Biochemist: The target is a bacterial dihydrolipoamide acyltransferase, possibly just one domain of it, and the binder is a nanobody.

Target sequence: MLKEGMNFTQSKVVKESETAAKVASGALEVFSTPMLIAFMESTAFTLAQKELGEGDTTVGISVNIKHLKANLIGDELTCTATLDKIEGKKLDFSVKVFHGETLVGEGEHSRFIVNEEKFLAKLKK

Starting binder: QLQLVESGGGLVQAGGSMRLSCAASRNIVILEMGWHRQAPGKQRELVAKIFLIIEEYADSVKGRFTISRDNTKNTVYLQMNSLKVEDTAVYYCAARRITETDSYWGQGTQVTVSS

Predicted starting complex, target first:
Amino acid sequence: MLKEGMNFTQSKVVKESETAAKVASGALEVFSTPMLIAFMESTAFTLAQKELGEGDTTVGISVNIKHLKANLIGDELTCTATLDKIEGKKLDFSVKVFHGETLVGEGEHSRFIVNEEKFLAKLKK
Amino acid sequence: QLQLVESGGGLVQAGGSMRLSCAASRNIVILEMGWHRQAPGKQRELVAKIFLIIEEYADSVKGRFTISRDNTKNTVYLQMNSLKVEDTAVYYCAARRITETDSYWGQGTQVTVSS
């Protein structure tokens, strides 16, 4: 069951495919801002998904973050998501990413709880 | 319920490459998918696993093997490069909900690396 104050932490190593040059979001072979956002979103998604029943999931509705430090292929990054607020089906998270003790990025992310089948059915009509 | 069907195994010479596939009977987007292997006389061991964008590899295969997924085909792949004789094993596809400890397993596919 979801509760405010819950958190989840996970780690990943920066891949070549996640660089700005590879995702076409910039010129350098550094961890791209889109993939930093994906890492943050994945962490918040996983926190929520662990507490949801079968058939339910969350969809992202907003992201507001800062990318403060660059990282190279092979760097190990750690992301923590904290569930700050539950407002009906809306979930508000804070997210932080570190490389060791260095803050790489931080911000806020909101998700909405949906039923998988109902959500997709509405889109296909 | 969930069925997993591996394909792509066989015989390959050392130094060669091989790609395994695992087709799932249901959507895999929110499942942790993985590959394990069991060599003769040894315990089954994790080779690689993937959940969303997070990948994990056994130390013995880092840099040589790559796990990937195609969610539109409900399929997970294992690209195996620079194969060694010690990579010889039955390779199993596994799927797990992140809220559960037990996995669903495929039947396995034999990979044999000859010198």

Where is the site?

Structural biologist: It covers a helical stretch from target Met35 to Lys50, with nearby strands, loops and Glu116. Numbering is sequential along each chain, rather than by an antibody scheme. All structures and binding effects here are computed, with no experimental test. Each variant is compared with the template, the best design so far.

Biochemist: What would you expect from I53Q?

Structural biologist: Expect much weaker binding. Binder Ile53, in CDR2, nestles among target Lys12, Met35, Ala38, Phe39 and Ser42. With glutamine, the binder cannot be placed reliably, perhaps because an amide suits this largely greasy patch poorly.

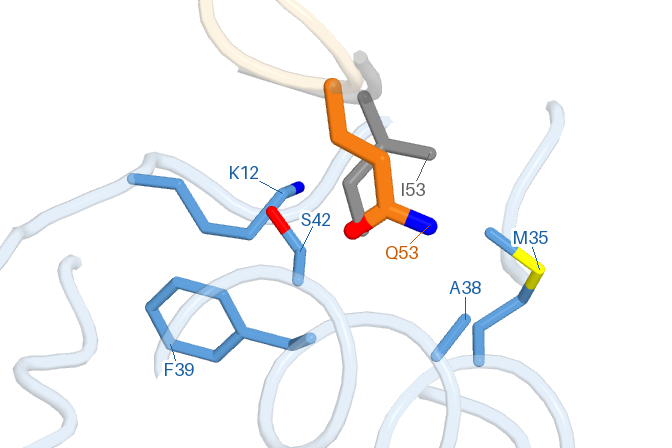
I53Q beside target Met35, Ala38 and Phe39, with the old side chain gray, the new one orange and target residues blue. Here and below, any dashes link polar atoms that lie close in one sampled model; some don't hold up in repeat predictions, and the text doesn't count them.

Biochemist: Would V29S with L52N hurt the binder's grip?

Structural biologist: No, it should improve, and this becomes the template. Binder Leu52 lies against target Ser42 and Phe45; asparagine keeps the ring contact and hydrogen-bonds to the serine. Binder position 29, in CDR1, makes no consistent contact either way. Elsewhere, binder Asn27 gains a hydrogen bond to target Glu116, while binder Ile54 loses target Lys12 and Phe39. Neither edit can be credited alone.

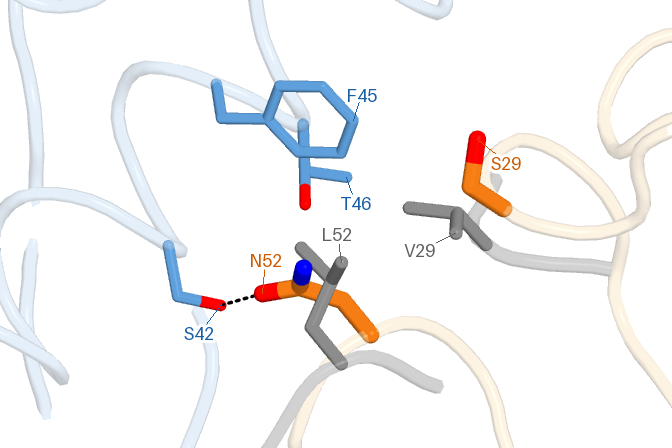
L52N and V29S, with target Ser42, Phe45 and Thr46.

Biochemist: Does R97H do anything to binding?

Structural biologist: Yes, it is predicted to weaken it. Both side chains at this CDR3 position touch target Glu54, with which binder Arg26 gains a salt bridge. The contacts don't explain the loss, though mostly uncharged histidine may suit that acidic neighbor less.

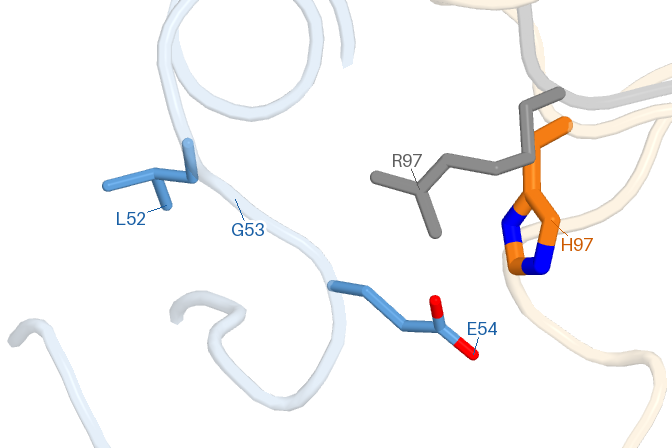
R97H near target Leu52, Gly53 and Glu54.

Biochemist: Does N52Q with E55S help or hurt?

Structural biologist: It hurts predicted binding. In the template, binder Asn52 hydrogen-bonds to target Ser42, and binder Glu55 forms a salt bridge with target Lys15. The variant has no dependable placement; the longer amide, the missing charge or both could be responsible.

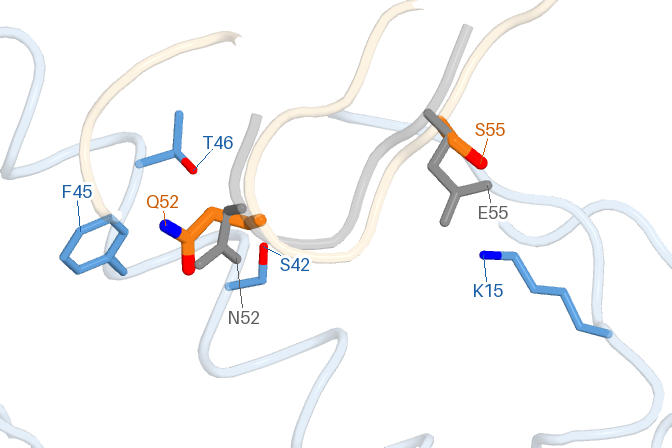
N52Q and E55S, with target Lys15, Ser42 and Phe45.

Biochemist: If the binder carried F51H, would binding get stronger?

Structural biologist: No, it is expected to weaken greatly. Binder Phe51, in CDR2, rests on target Phe45 and Thr46, and histidine leaves the complex uncertain. A smaller, more polar ring probably covers that surface poorly.

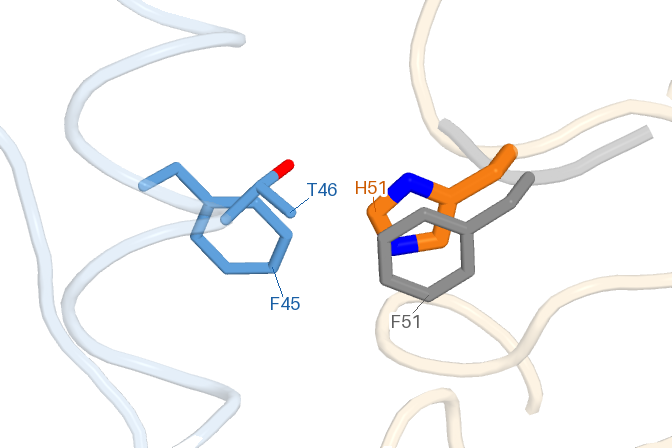
F51H beside target Phe45 and Thr46.

Biochemist: Is binding preserved, improved or reduced following T99S?

Structural biologist: Improved, in the prediction, so Ser99 joins the template. This CDR3 residue touches target Lys50 with or without threonine's methyl group. Binder Ile54 regains target Lys12, but nothing local explains the gain.

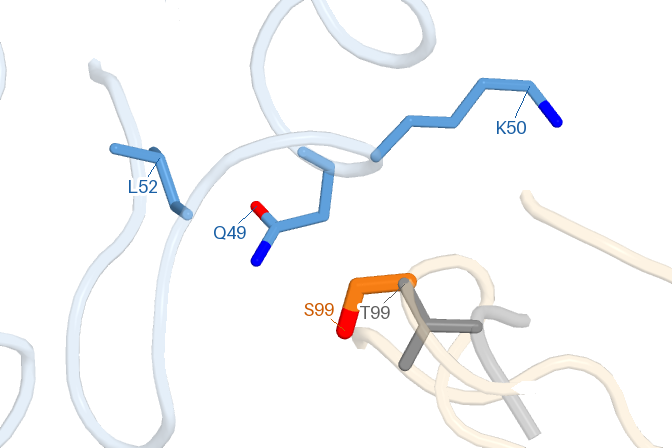
T99S near target Gln49, Lys50 and Leu52.

Biochemist: What would you expect from I54T with S99D?

Structural biologist: Expect far weaker binding. In the template, binder Ile54 meets target Gln10 and Lys12, and binder Ser99 meets target Lys50. No convincing arrangement emerges for the variant. Lost hydrophobic surface in CDR2 or added charge in CDR3 might matter.

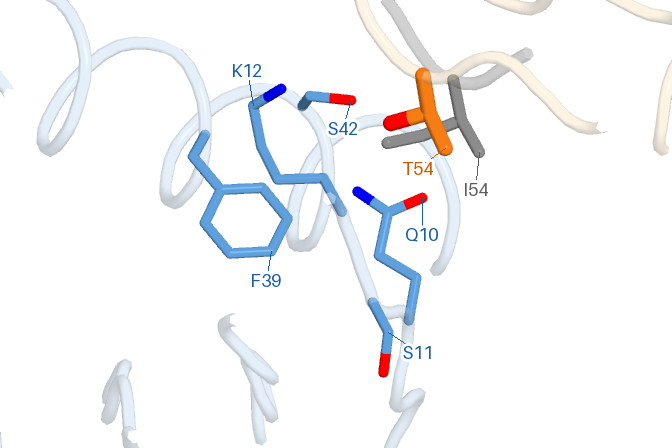
I54T near target Gln10, Lys12 and Phe39.

Biochemist: Would N27H with F51N hurt the grip?

Structural biologist: Yes, the modeled grip weakens sharply. Binder Asn27 bonds to target Glu116 and binder Phe51 covers target Phe45 and Thr46, but their replacements cannot be located with confidence. Losing the phenyl ring is a plausible cause, given F51H, although N27H may contribute.

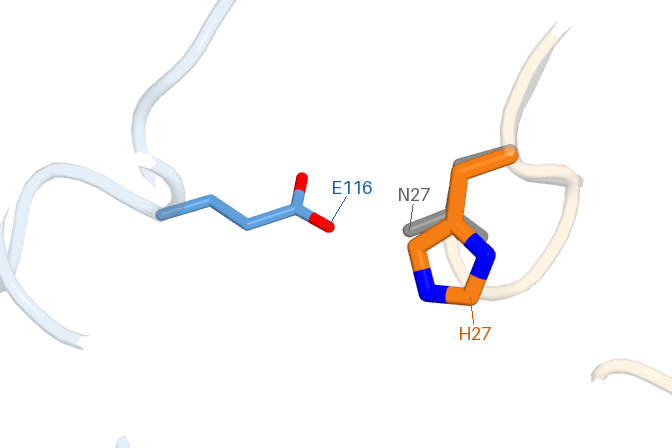
N27H near target Glu116, with the variant laid onto the template's pose.

Biochemist: Does F51W do anything to binding?

Structural biologist: Not really, it is predicted to be neutral. Tryptophan keeps the contacts with target Phe45 and Thr46 and adds a hydrogen bond to the latter. A larger aromatic ring seems tolerated, but the extra bond brings no evident gain. The template keeps Phe51.

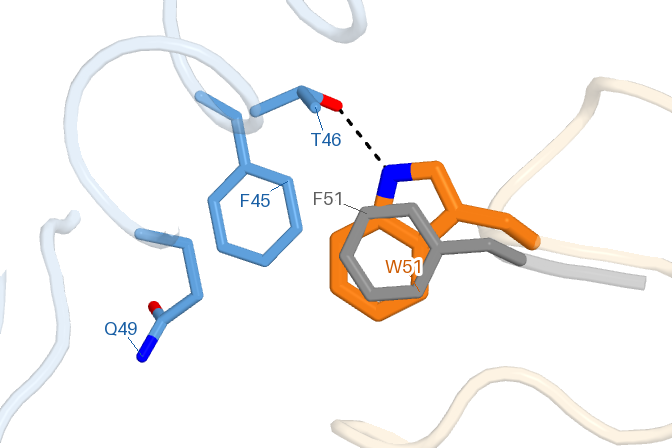
F51W beside target Phe45, Thr46 and Gln49.

Biochemist: Does I98P with S99E help or hurt?

Structural biologist: It hurts computed binding badly. Binder Ile98 lies along target Gln49 and Lys50, and binder Ser99 touches the same lysine. How the variant sits is unclear. Proline may distort CDR3, or glutamate may be unwelcome despite the nearby positive charge.

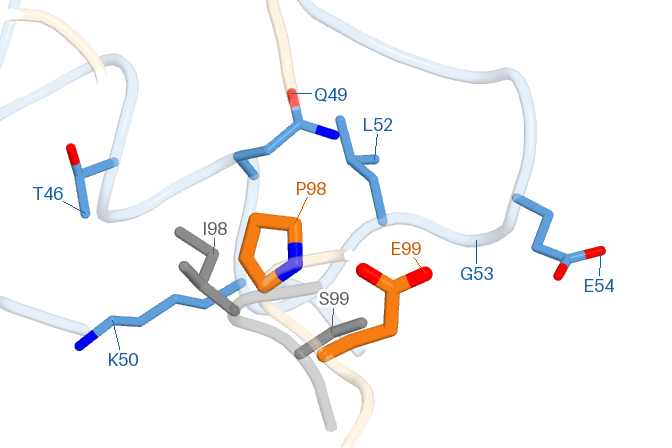
I98P and S99E, with target Gln49, Lys50 and Glu54.

Biochemist: If the binder carried F51N and I98Q, would binding get stronger?

Structural biologist: No, it should weaken instead. Binder Gln98 preserves the contacts with target Gln49 and Lys50, but binder Asn51 only grazes the target, without the ring's contact with Phe45. Binder Asn52 also loses that target residue, while binder Ile30 gains it. Poorer packing at position 51 is the likelier cause, though it isn't isolated.

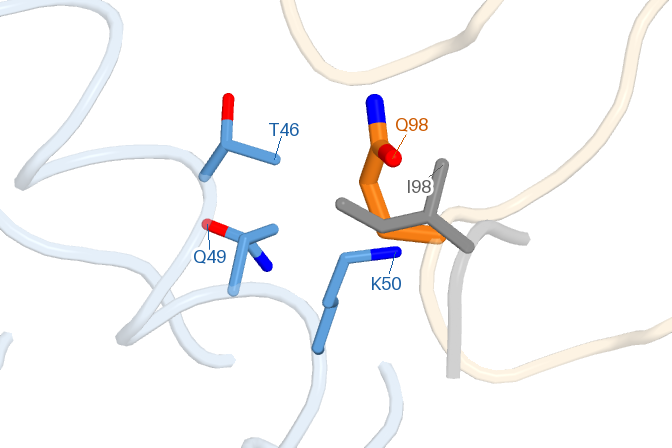
I98Q beside target Thr46, Gln49 and Lys50.

Biochemist: Is binding preserved, improved or reduced following N27R with S99G?

Structural biologist: Reduced, by prediction. Binder Arg27 replaces the hydrogen bond to target Glu116 with a salt bridge, but binder Gly99 hardly reaches target Lys50, and binder Phe51 loses target Phe45. Lost packing, or a floppier loop, may outweigh the new charge pair.

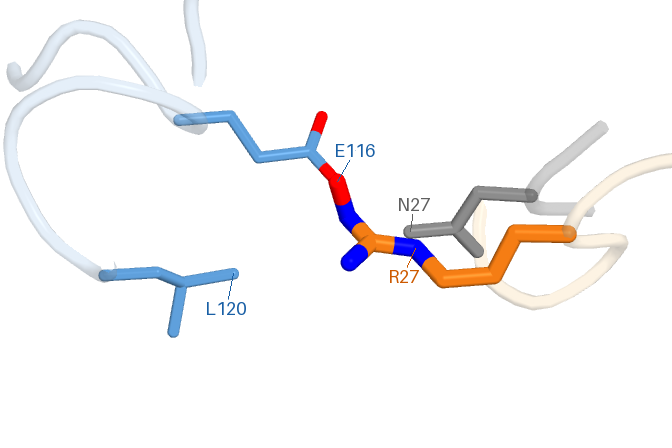
N27R near target Glu116 and Leu120.

Biochemist: What would you expect from I53V?

Structural biologist: Expect a large loss of binding. The template's Ile53 presses against target Lys12, Phe39 and Ser42, whereas valine merely brushes the lysine and serine. Valine is also hydrophobic but one carbon smaller, suggesting that reach matters here as well as greasiness.

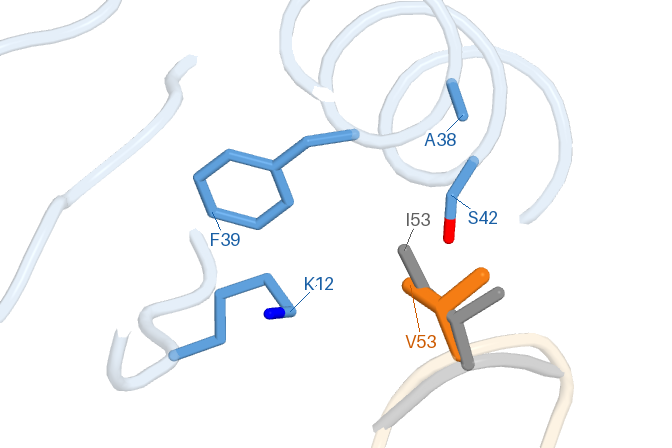
I53V among target Lys12, Ala38, Phe39 and Ser42.

Biochemist: Would N27F with S99D hurt the grip?

Structural biologist: Yes, it is expected to weaken severely. Binder Phe27 cannot make asparagine's hydrogen bond to target Glu116 and finds no lasting partner. Binder Asp99 only skims target Lys50 and Leu52, forming no salt bridge. Either edit could be costly.

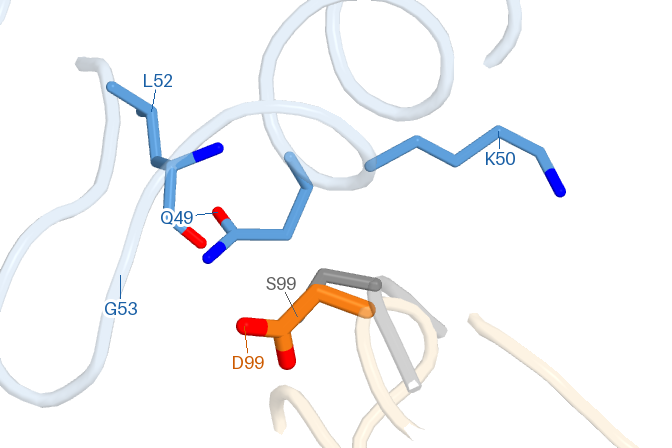
S99D near target Gln49, Lys50 and Leu52.

Biochemist: Does I30L with N52T do anything to binding?

Structural biologist: Yes, it strengthens predicted binding, and both edits enter the template. Binder position 30, in CDR1, shifts from target Gln49 to Phe45 and Thr57. Binder Thr52 keeps the hydrogen bond to target Ser42 and the contact with Phe45. Binder Ile53 trades target Ser42 for Met35 and Ala38, while binder Asn27 loses its bond to target Glu116. Better hydrophobic packing may explain the pair's gain.

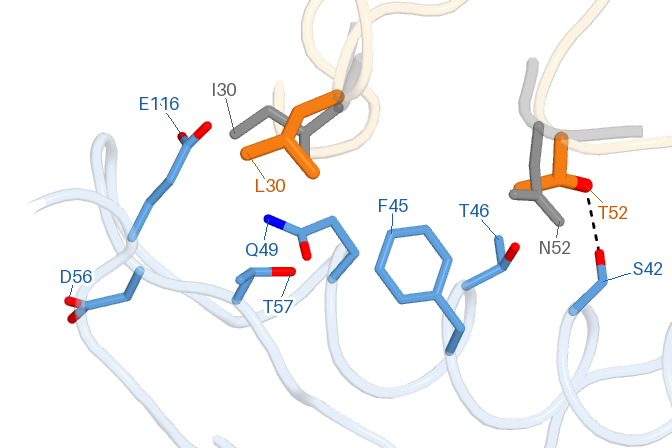
I30L and N52T, with target Ser42, Phe45, Gln49 and Thr57.

Biochemist: Does R26K with I54Y help or hurt?

Structural biologist: It hurts modeled binding greatly. Binder position 26 loses only a glancing contact with target Glu54. Binder Ile54 fits against target Gln10, Lys12 and Phe39, whereas tyrosine just grazes target Gln10 and Ser11, and binder Ile53 loses target Met35. The ring may be too bulky, though the edits aren't separated.

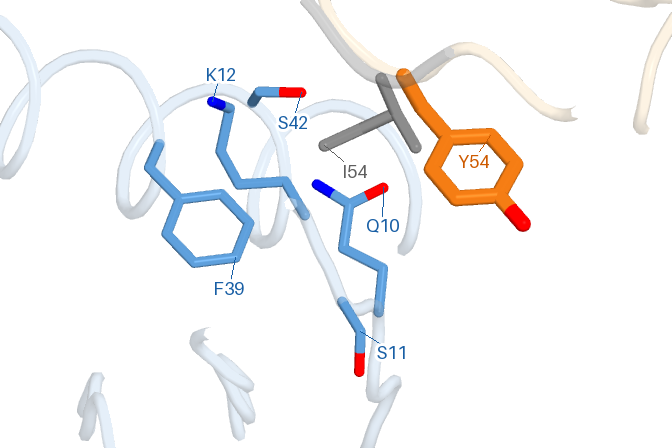
I54Y near target Gln10, Ser11, Lys12 and Phe39.

Biochemist: If the binder carried I53E and I54F, would binding get stronger?

Structural biologist: No, it is predicted to be far weaker. Together these binder isoleucines cover target Gln10, Lys12, Met35, Ala38 and Phe39, and without them no trustworthy complex emerges. Burying a charge and adding a rigid ring could both disrupt the fit.

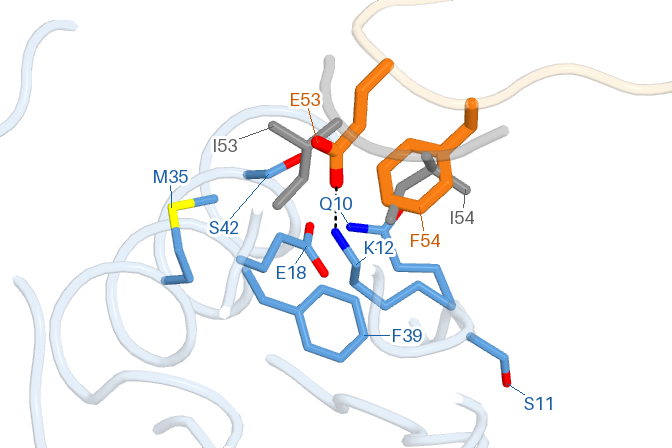
I53E and I54F, with target Gln10, Lys12, Met35 and Phe39.

Biochemist: Which design comes out best overall?

Structural biologist: The one carrying V29S, I30L, L52T and T99S relative to the start. It is predicted to bind far better than the starting binder, and its interface is modeled with confidence.

Final binder: QLQLVESGGGLVQAGGSMRLSCAASRNISLLEMGWHRQAPGKQRELVAKIFTIIEEYADSVKGRFTISRDNTKNTVYLQMNSLKVEDTAVYYCAARRISETDSYWGQGTQVTVSS

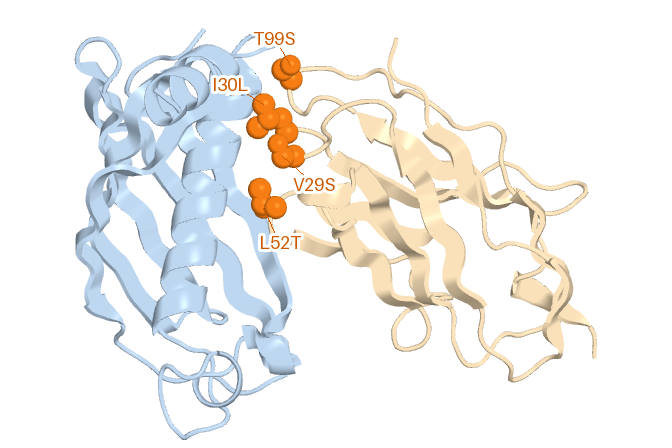
The whole final complex, with the target pale blue, the binder pale orange and side chains that differ from the start as orange spheres.

Biochemist: What does this target want from a binder?

Structural biologist: The predictions favor a closely fitted CDR2. That means a large hydrophobic aromatic at 51, phenylalanine or tryptophan, over target Phe45 and Thr46, and a compact hydrogen-bonding residue at 52 for target Ser42. Isoleucines at 53 and 54 suit the patch around target Phe39, and binder Glu55 pairs with target Lys15.

Around that core, they favor binder Leu30 against target Phe45, binder Arg97 in a salt bridge with target Glu54, and binder Ile98 and Ser99 beside target Lys50. The preferences at binder positions 30, 52, 54, 55 and 98 rest on paired edits, so they are less certain.

They disfavor shortening binder Ile53 or making it polar, and smaller polar residues at 51. Variants with aromatics at 54 or acids at 99 also fare poorly, though always alongside another edit. Overall, the predictions favor preserving snug packing, and an added hydrogen bond or salt bridge is no guarantee of a gain.